The target is a probable nicotinate-nucleotide adenylyltransferase, or possibly one domain of it, from unclassified Elusimicrobiota.

Target sequence: MRIGIFGGSFDPVHCGHIHLAERMLKAHSLARVYFVPVKRSPFKSSSPLASAKDRLAMLNLALAGHPAFMVSSCELQRPAPSYTAHTVRFFRQKFPGAELCLMMGKDALRQFGKWKNSDFIRKECRLISIPRIGGISSSKIRARLASGRALPKKNLPGTVERYALKRKIY

Starting binder, 84 residues: MEEKKKKDFKSEEEFEEYKEKKRQEFQALLIKLALDENISDEELEEKAKKLFNEFKNAMGFKGDNLDYFKEKMKEELELRKDIK

A model of the two together, with the target as the first chain:
């Protein structure tokens, strides 16, 4: 059984994340994709704007119609910063016989050999490259929600948008 | 909703995944109810209780699962009061 591990801030999760996960599920014959929200963005030193609770809620709303997509709170249950090696160990213990596929962006893959934990992660996981998806980003969505500007309909599932607005997250 | 038991799965891991997915589905449906502007608070509570009872059967009854569902129901009902 192949299991995809998709780490990110998901602040908020959006349709670009879902479409990417659908592509990877098919391209790599994954049985599951686990969305793993982190406490700290891998590209920033600051915490996500939405609380861990709200990011989990938005993930649950977004993924409800996708039976192969799961949410794991394992990184949220540990002290910051989030370390990939700890997440990989968690999934190895949860699934002793599974082929673990770590989904990584191209920039992270180029720097991967320099990580202190790279030998362990490479031993335990198949590394798969995920492409950048242009046109949809959580930061642009946050800016539009904060300003009250309308979002293009294909950016967020409607339930996620309503949740974020009603909860006044951004 | 169809009740499934531990023996209906290839492994304990798959049974735990099934229950985990059911918790995620319950949370999503409860949030959708809490956001529904067309129902009263009384209707919300009634529908949330019915939904909780449906999901507890599907997951098998455990104390931590029951506490989880009760806490989520309480949190969403309280948040709905805050957004009015």
């Amino acid at each position: 059984m192949r299991i995809g591990i998709f780490g990110g801030s998901f602040d908020p999760v959006h349709c670009g994340h879902i479409h990417l996960a659908e592509r990877m599920l098919k391209a790599h014959s994954l049985a599951r994709v686990y969305f793993v929200p982190v406490k700290r963005s891998p590209f920033k030193s600051s915490s996500p704007l939405a609380s861990a609770k709200d990011r989990l809620a938005m993930l649950n709303l977004a993924l409800a119609g996708h039976p192969a997509f799961m949410v794991s709170s394992c990184e949220l249950q540990r002290p910051a910063p989030s370390y990939t090696a700890h997440t990989v160990r968690f999934f190895r213990q949860k699934f002793p016989g599974a082929e673990l596929c770590l989904m990584m962006g191209k920039d992270a893959l180029r720097q991967f050999g320099k990580w202190k934990n790279s030998d362990f992660i490479r031993k335990e996981c198949r590394l798969i490259s995920i492409p950048r998806i242009g046109g949809i980003s959580s930061s642009k969505i946050r800016a539009r929600l904060a300003s009250g500007r309308a979002l293009p309909k294909k950016n967020l599932p409607g339930t996620v948008e309503r949740y974020a607005l009603k909860r006044k997250i951004y | 909703m169809e009740e499934k038991k531990k023996k209906d799965f290839k492994s304990e891991e798959e049974f735990e995944e099934y229950k985990e997915k059911k918790r995620q589905e319950f949370q999503a449906l409860l949030i959708k109810l809490a956001l529904d502007e067309n129902i009263s608070d009384e209707e919300l509570e009634e529908k949330a209780k019915k939904l909780f009872n449906e999901f507890k059967n599907a997951m098998g009854f455990k104390g931590d699962n029951l506490d989880y569902f009760k806490e989520k129901m309480k949190e969403e009902l309280e948040l709905r009061k805050d957004i009015k």

The site spans target helices bearing K53, L61, Y163 and K166, a loop around P67, and strand residues including M70 and V71. The binder meets it mainly with helices 1 and 3.

Every structure and outcome here comes from computation, not experiment. Each trial changes the incumbent, the best design so far, and is compared with it.

## Trial 1

Problem: What does E75Y do in binder helix 3?

Solution: It comes out far behind in the prediction. E75 forms a salt bridge with target K53, whereas the tyrosine variant finds no reliable placement. Lost charge or added bulk could be responsible.

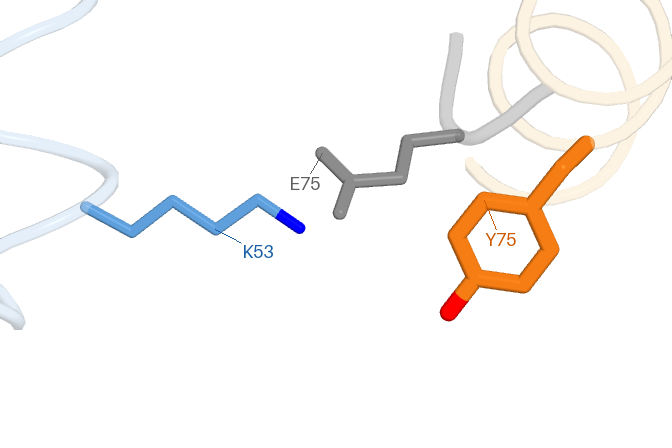
E75Y overlaid on the earlier pose near target K53, with the old side chain gray, the new one orange and target residues blue. Only one of the repeated predictions is pictured each time, with dashes for its possible hydrogen bonds; the text goes by what most predictions agree on, which may be fewer bonds.

## Trial 2

Problem: How does E75W fare?

Solution: It too falls far behind, with no dependable binding mode. Tryptophan also replaces the charged partner of target K53 with a large neutral ring, suggesting that aromatics suit this position poorly.

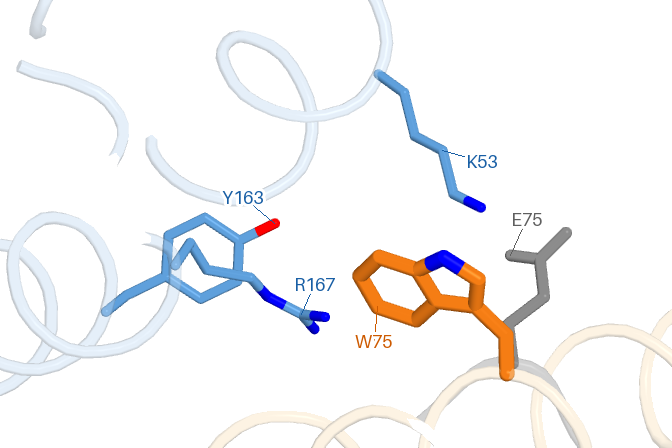
E75W overlaid on the earlier pose, with target K53, Y163 and R167.

## Trial 3

Problem: What follows from L35Q in binder helix 1?

Solution: The variant trails by a wide margin. L35 rests against target R162, Y163 and K166, but with glutamine the complex becomes uncertain. The target's ring and the carbon stretches of its basic side chains probably prefer a nonpolar neighbor.

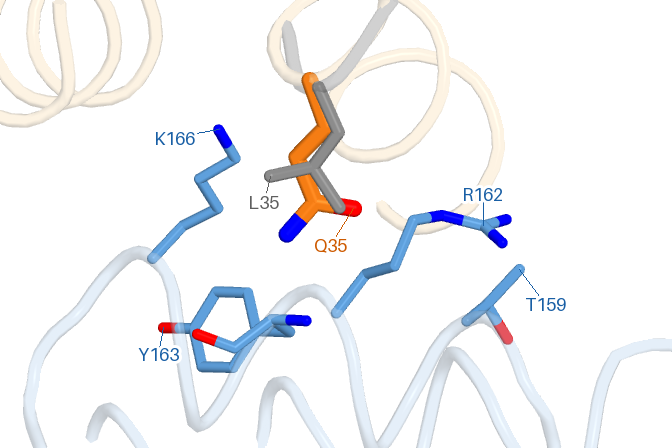
L35Q overlaid on the earlier pose, with target T159, R162, Y163 and K166.

## Trial 4

Problem: What happens with E17A+Q24V+I31R, all in helix 1?

Solution: The prediction puts it far behind, without a reliable pose. Alanine cannot reproduce E17's bonds to target R32 and Y34, nor valine Q24's hydrogen bond to the target V71 backbone. Arginine brings charge where I31 meets target A57, L61 and Y163. Any of these could contribute.

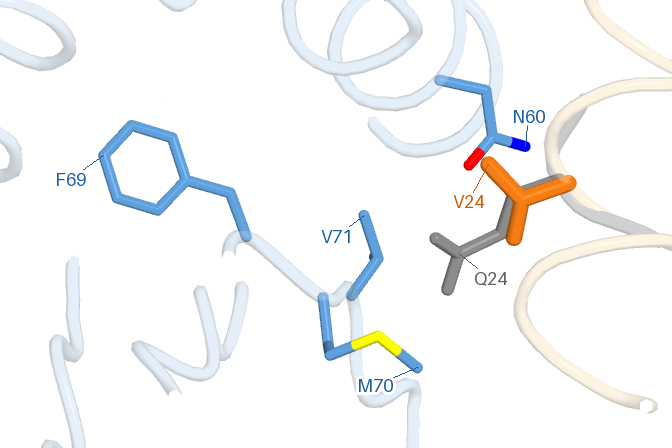
Q24V overlaid on the earlier pose, with target N60, F69, M70 and V71.

## Trial 5

Problem: How does E17Y+A28I+I31F+L79M compare?

Solution: It lands far behind and has no trustworthy placement. E17's salt bridge to target R32 is forfeited, while larger side chains replace A28 and I31, both against target L61. L79, beside target R167, also changes. Crowding is plausible, but no single cause is isolated.

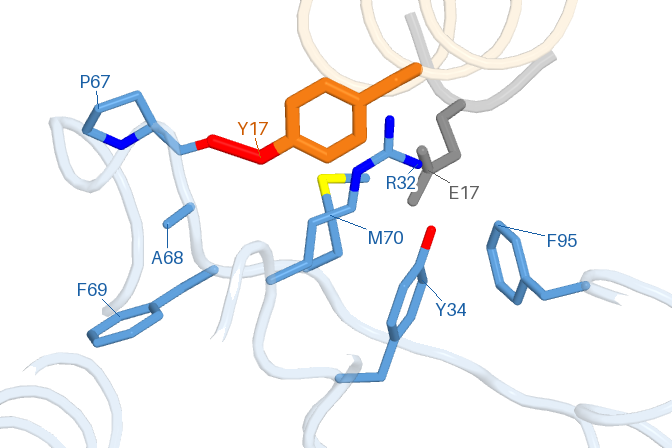
E17Y with target R32, Y34, P67, A68, F69, M70 and F95.

## Trial 6

Problem: Where does K21E+L35P+E37D+K72Q stand?

Solution: It stands far behind, again without a convincing complex. Binder K21 hydrogen-bonds to the backbone of target L63, H66 and F69, a donor role glutamate cannot fill. Proline at 35 may also distort helix 1. The effects of shortening E37, which pairs with target K166, and replacing K72, which has no stable contact, cannot be separated out.

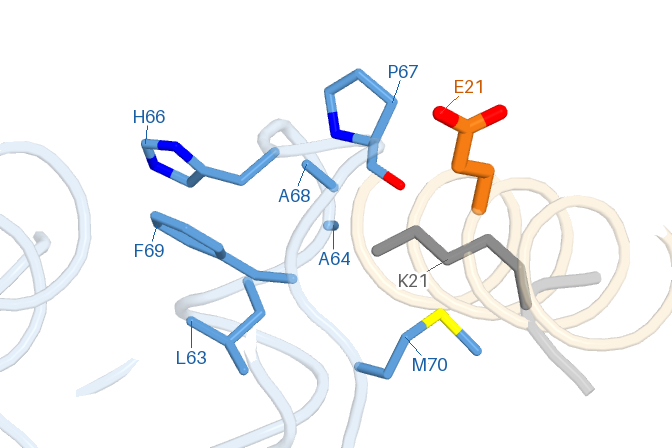
K21E overlaid on the earlier pose, with target L63, A64 and H66 through M70.

## Trial 7

Problem: What is the effect of L35M?

Solution: It comes out ahead and becomes the incumbent. Methionine keeps leucine's contacts with target Y163 and K166, though not R162. Elsewhere, the binder's E75 backbone gains a hydrogen bond to target K53, and D82 settles against target R167. Unlike glutamine, methionine is nonpolar, and its flexibility may let the helices seat better.

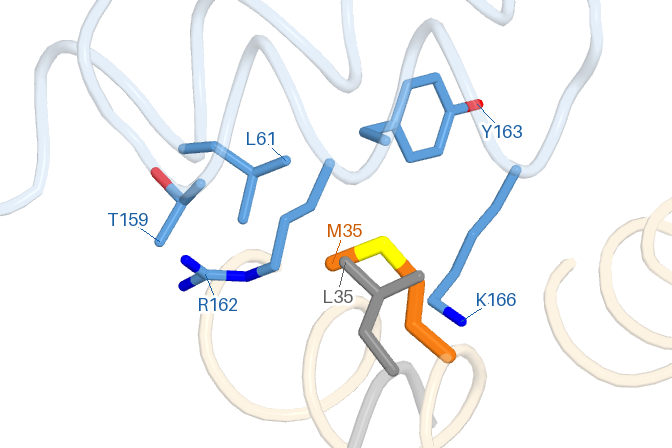
L35M with target L61, T159, R162, Y163 and K166.

## Trial 8

Problem: What does E20W+K21F+E75D yield?

Solution: It drops far behind the incumbent. W20 trades glutamate's contact with target M70 and salt bridge to K94 for broad packing, including Y34, V71 and F95. D75 forms a salt bridge with target K53. F21 still lies against target P67 and M70 but loses lysine's backbone hydrogen bonds, and binder A28 leaves target L61. The added contacts apparently cannot offset these losses.

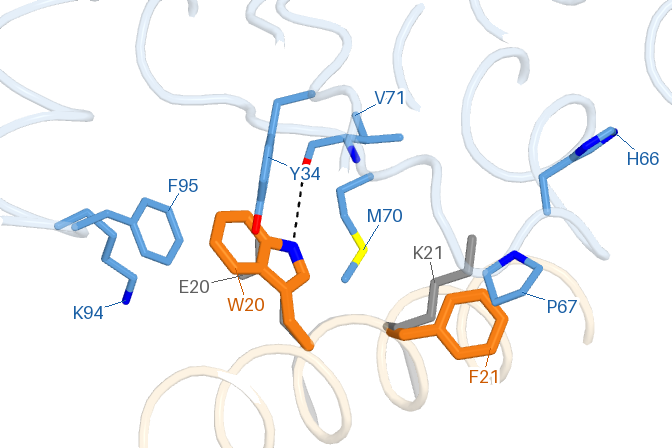
E20W+K21F with target Y34, H66, P67, M70, V71, K94 and F95.

## Trial 9

Problem: How does K6R+E37D+D82E+I83M perform?

Solution: It moves ahead in the prediction, and all four changes carry forward. In helix 3, the longer E82 pairs with target K53 as well as R167, while M83 extends from target K166 onto Y163 and R167. D37 keeps the K166 salt bridge, and position 6 still has no lasting contact. Binder M35 gains target R162, while E75 loses its bond to K53. Longer reach from helix 3 may explain the gain, though no change is tested alone.

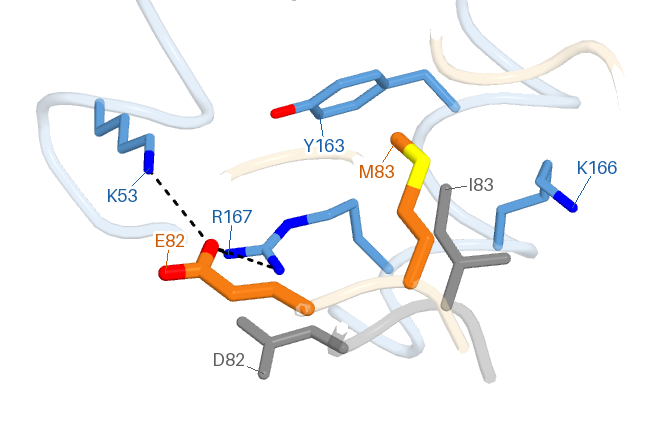
I83M+D82E with target K53, Y163, K166 and R167.

## Trial 10

Problem: What comes of the charge reversal K74E?

Solution: The prediction is about level, so the incumbent stays. Neither side chain at this helix 3 position consistently touches the target, which probably explains the indifference.

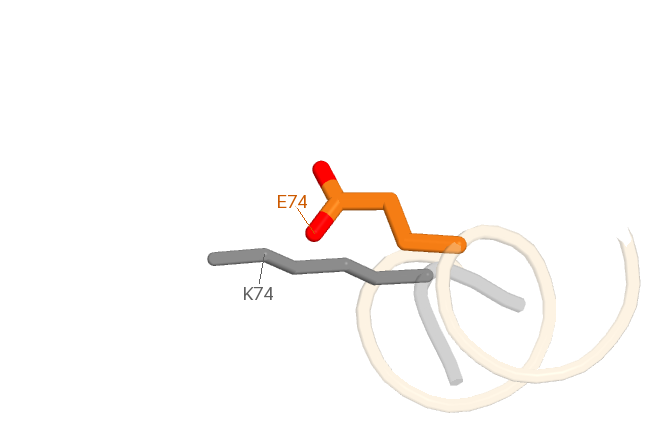
K74E, with no target residue near enough to draw.

## Trial 11

Problem: What results from E13N+E25D+A28V+E82P?

Solution: This variant comes out behind. N13 exchanges packing on target F95 for a hydrogen bond to the K94 backbone. V28 adds target A64 to N60 and L61, while D25 loses glutamate's faint touch on A64. P82 gives up the salt bridges to target K53 and R167 and may disturb helix 3. Binder K21 also loses target L63 and P67, so several losses could share the blame.

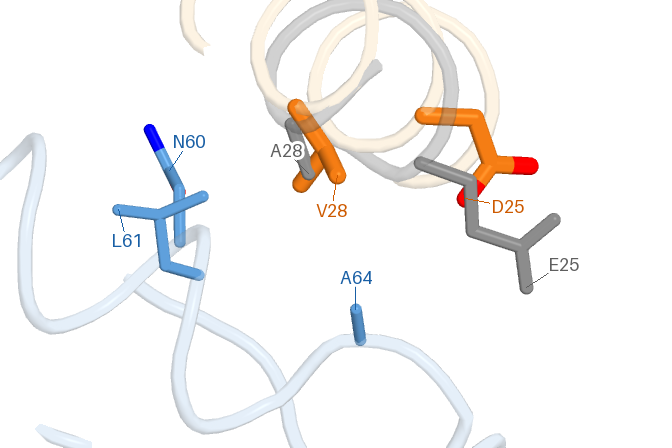
A28V+E25D with target N60, L61 and A64.

## Trial 12

Problem: What does E54K do in binder helix 2?

Solution: It roughly ties with the incumbent and is not kept. The position makes no sustained target contact with either charge, so the interface probably gains and loses little.

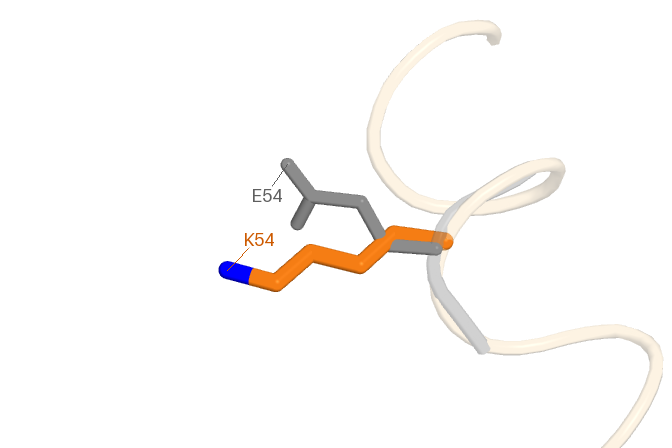
E54K, with no target residue within drawing range.

## Trial 13

Problem: How does E25D+N38S+E76I turn out?

Solution: It pulls ahead and becomes the incumbent. E25 only grazes target A64, whereas D25 hydrogen-bonds to the G65 backbone, and binder K32 now leans on target T159. Positions 38 and 76 have no regular contact before or after. The new bond may help, but D25 does not form it in trial 11, so it seems to depend on context.

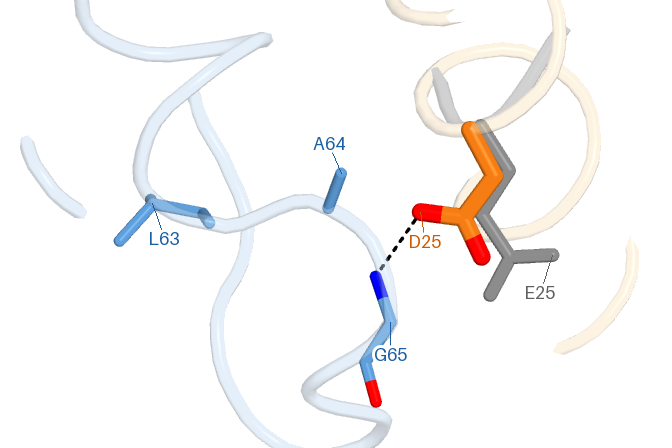
E25D with target L63, A64 and G65.

## Trial 14

Problem: What is the outcome of K21Q+Q27Y+D37E+L79D?

Solution: The prediction places it behind. Q21 hydrogen-bonds to the backbone of target P67 instead of L63, H66 and F69. D79 trades leucine's packing on target Y163 and R167 for a salt bridge to K53. Y27 rests more fully on target N60, and E37 keeps the K166 pairing. Weaker anchoring at binder positions 21 and 79 may outweigh the additions.

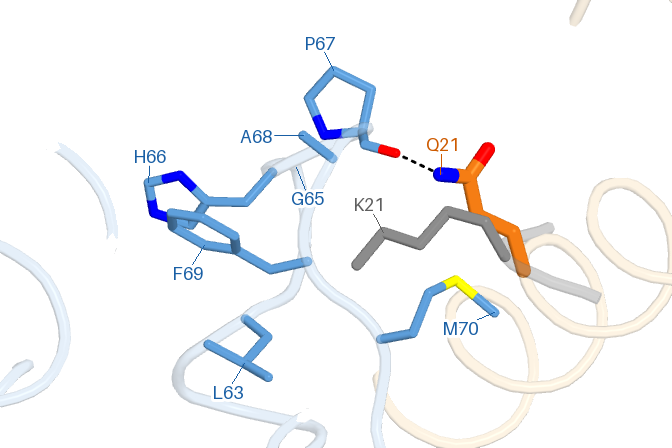
K21Q with target L63 and G65 through M70.

## Trial 15

Problem: How does Q24H+I31V+M83L compare?

Solution: It comes out far behind. The binder shifts, and H24 lies against target M70 without glutamine's bond to the V71 backbone. The smaller V31 keeps target L61 but leaves A57 and Y163. L83 moves from target K166 and R167 toward L61 and T159, and binder K21 loses its bonds to L63 and H66. Together, the changes seem to pull the helices out of register.

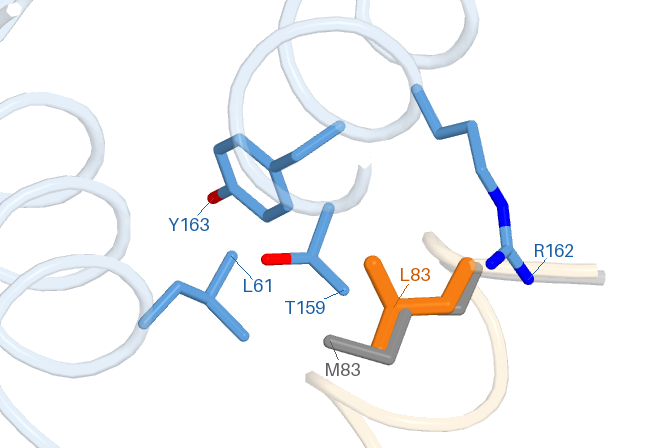
M83L with the old binder overlaid on the new pose, showing target L61, T159, R162 and Y163.

## What the target wants

The best design overall comes from trial 13 and carries K6R+E25D+L35M+E37D+N38S+E76I+D82E+I83M. It finishes far ahead of the start in the prediction, with a confidently modelled interface.

Final sequence: MEEKKRKDFKSEEEFEEYKEKKRQDFQALLIKLAMDDSISDEELEEKAKKLFNEFKNAMGFKGDNLDYFKEKMKEILELRKEMK

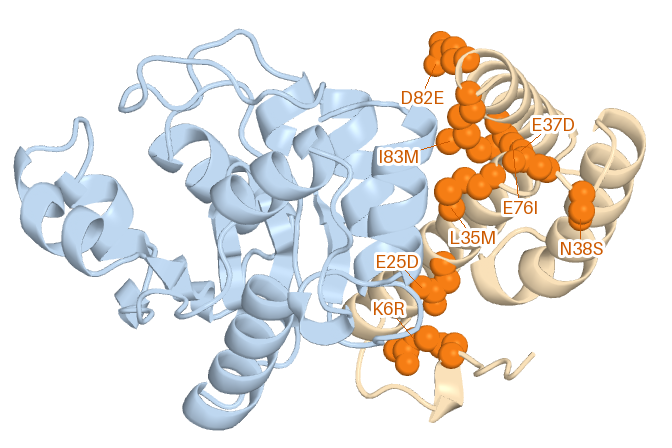
The final complex, with the target pale blue, the binder pale orange and side chains that differ from the start as orange spheres.

The predictions favor nonpolar binder side chains over target L61, Y163 and their neighbors: A28, I31, M35, L79 and M83. Only methionine at 35 shows its benefit in isolation.

They also favor polar anchors along helix 1. Binder K21 bonds to the backbone of target L63, H66 and F69, Q24 to that of V71, and D25 to that of G65. Acidic side chains meet the target's basic rim: binder E17 pairs with K94, D37 with K166, and E82 with K53 and R167. Charge matters little at binder positions 54 and 74.

The clearest predicted liabilities are aromatics at 75 and glutamine at 35. Combined changes also warn, less directly, against replacing K21, Q24 or I31 and against putting proline in the contacting helices.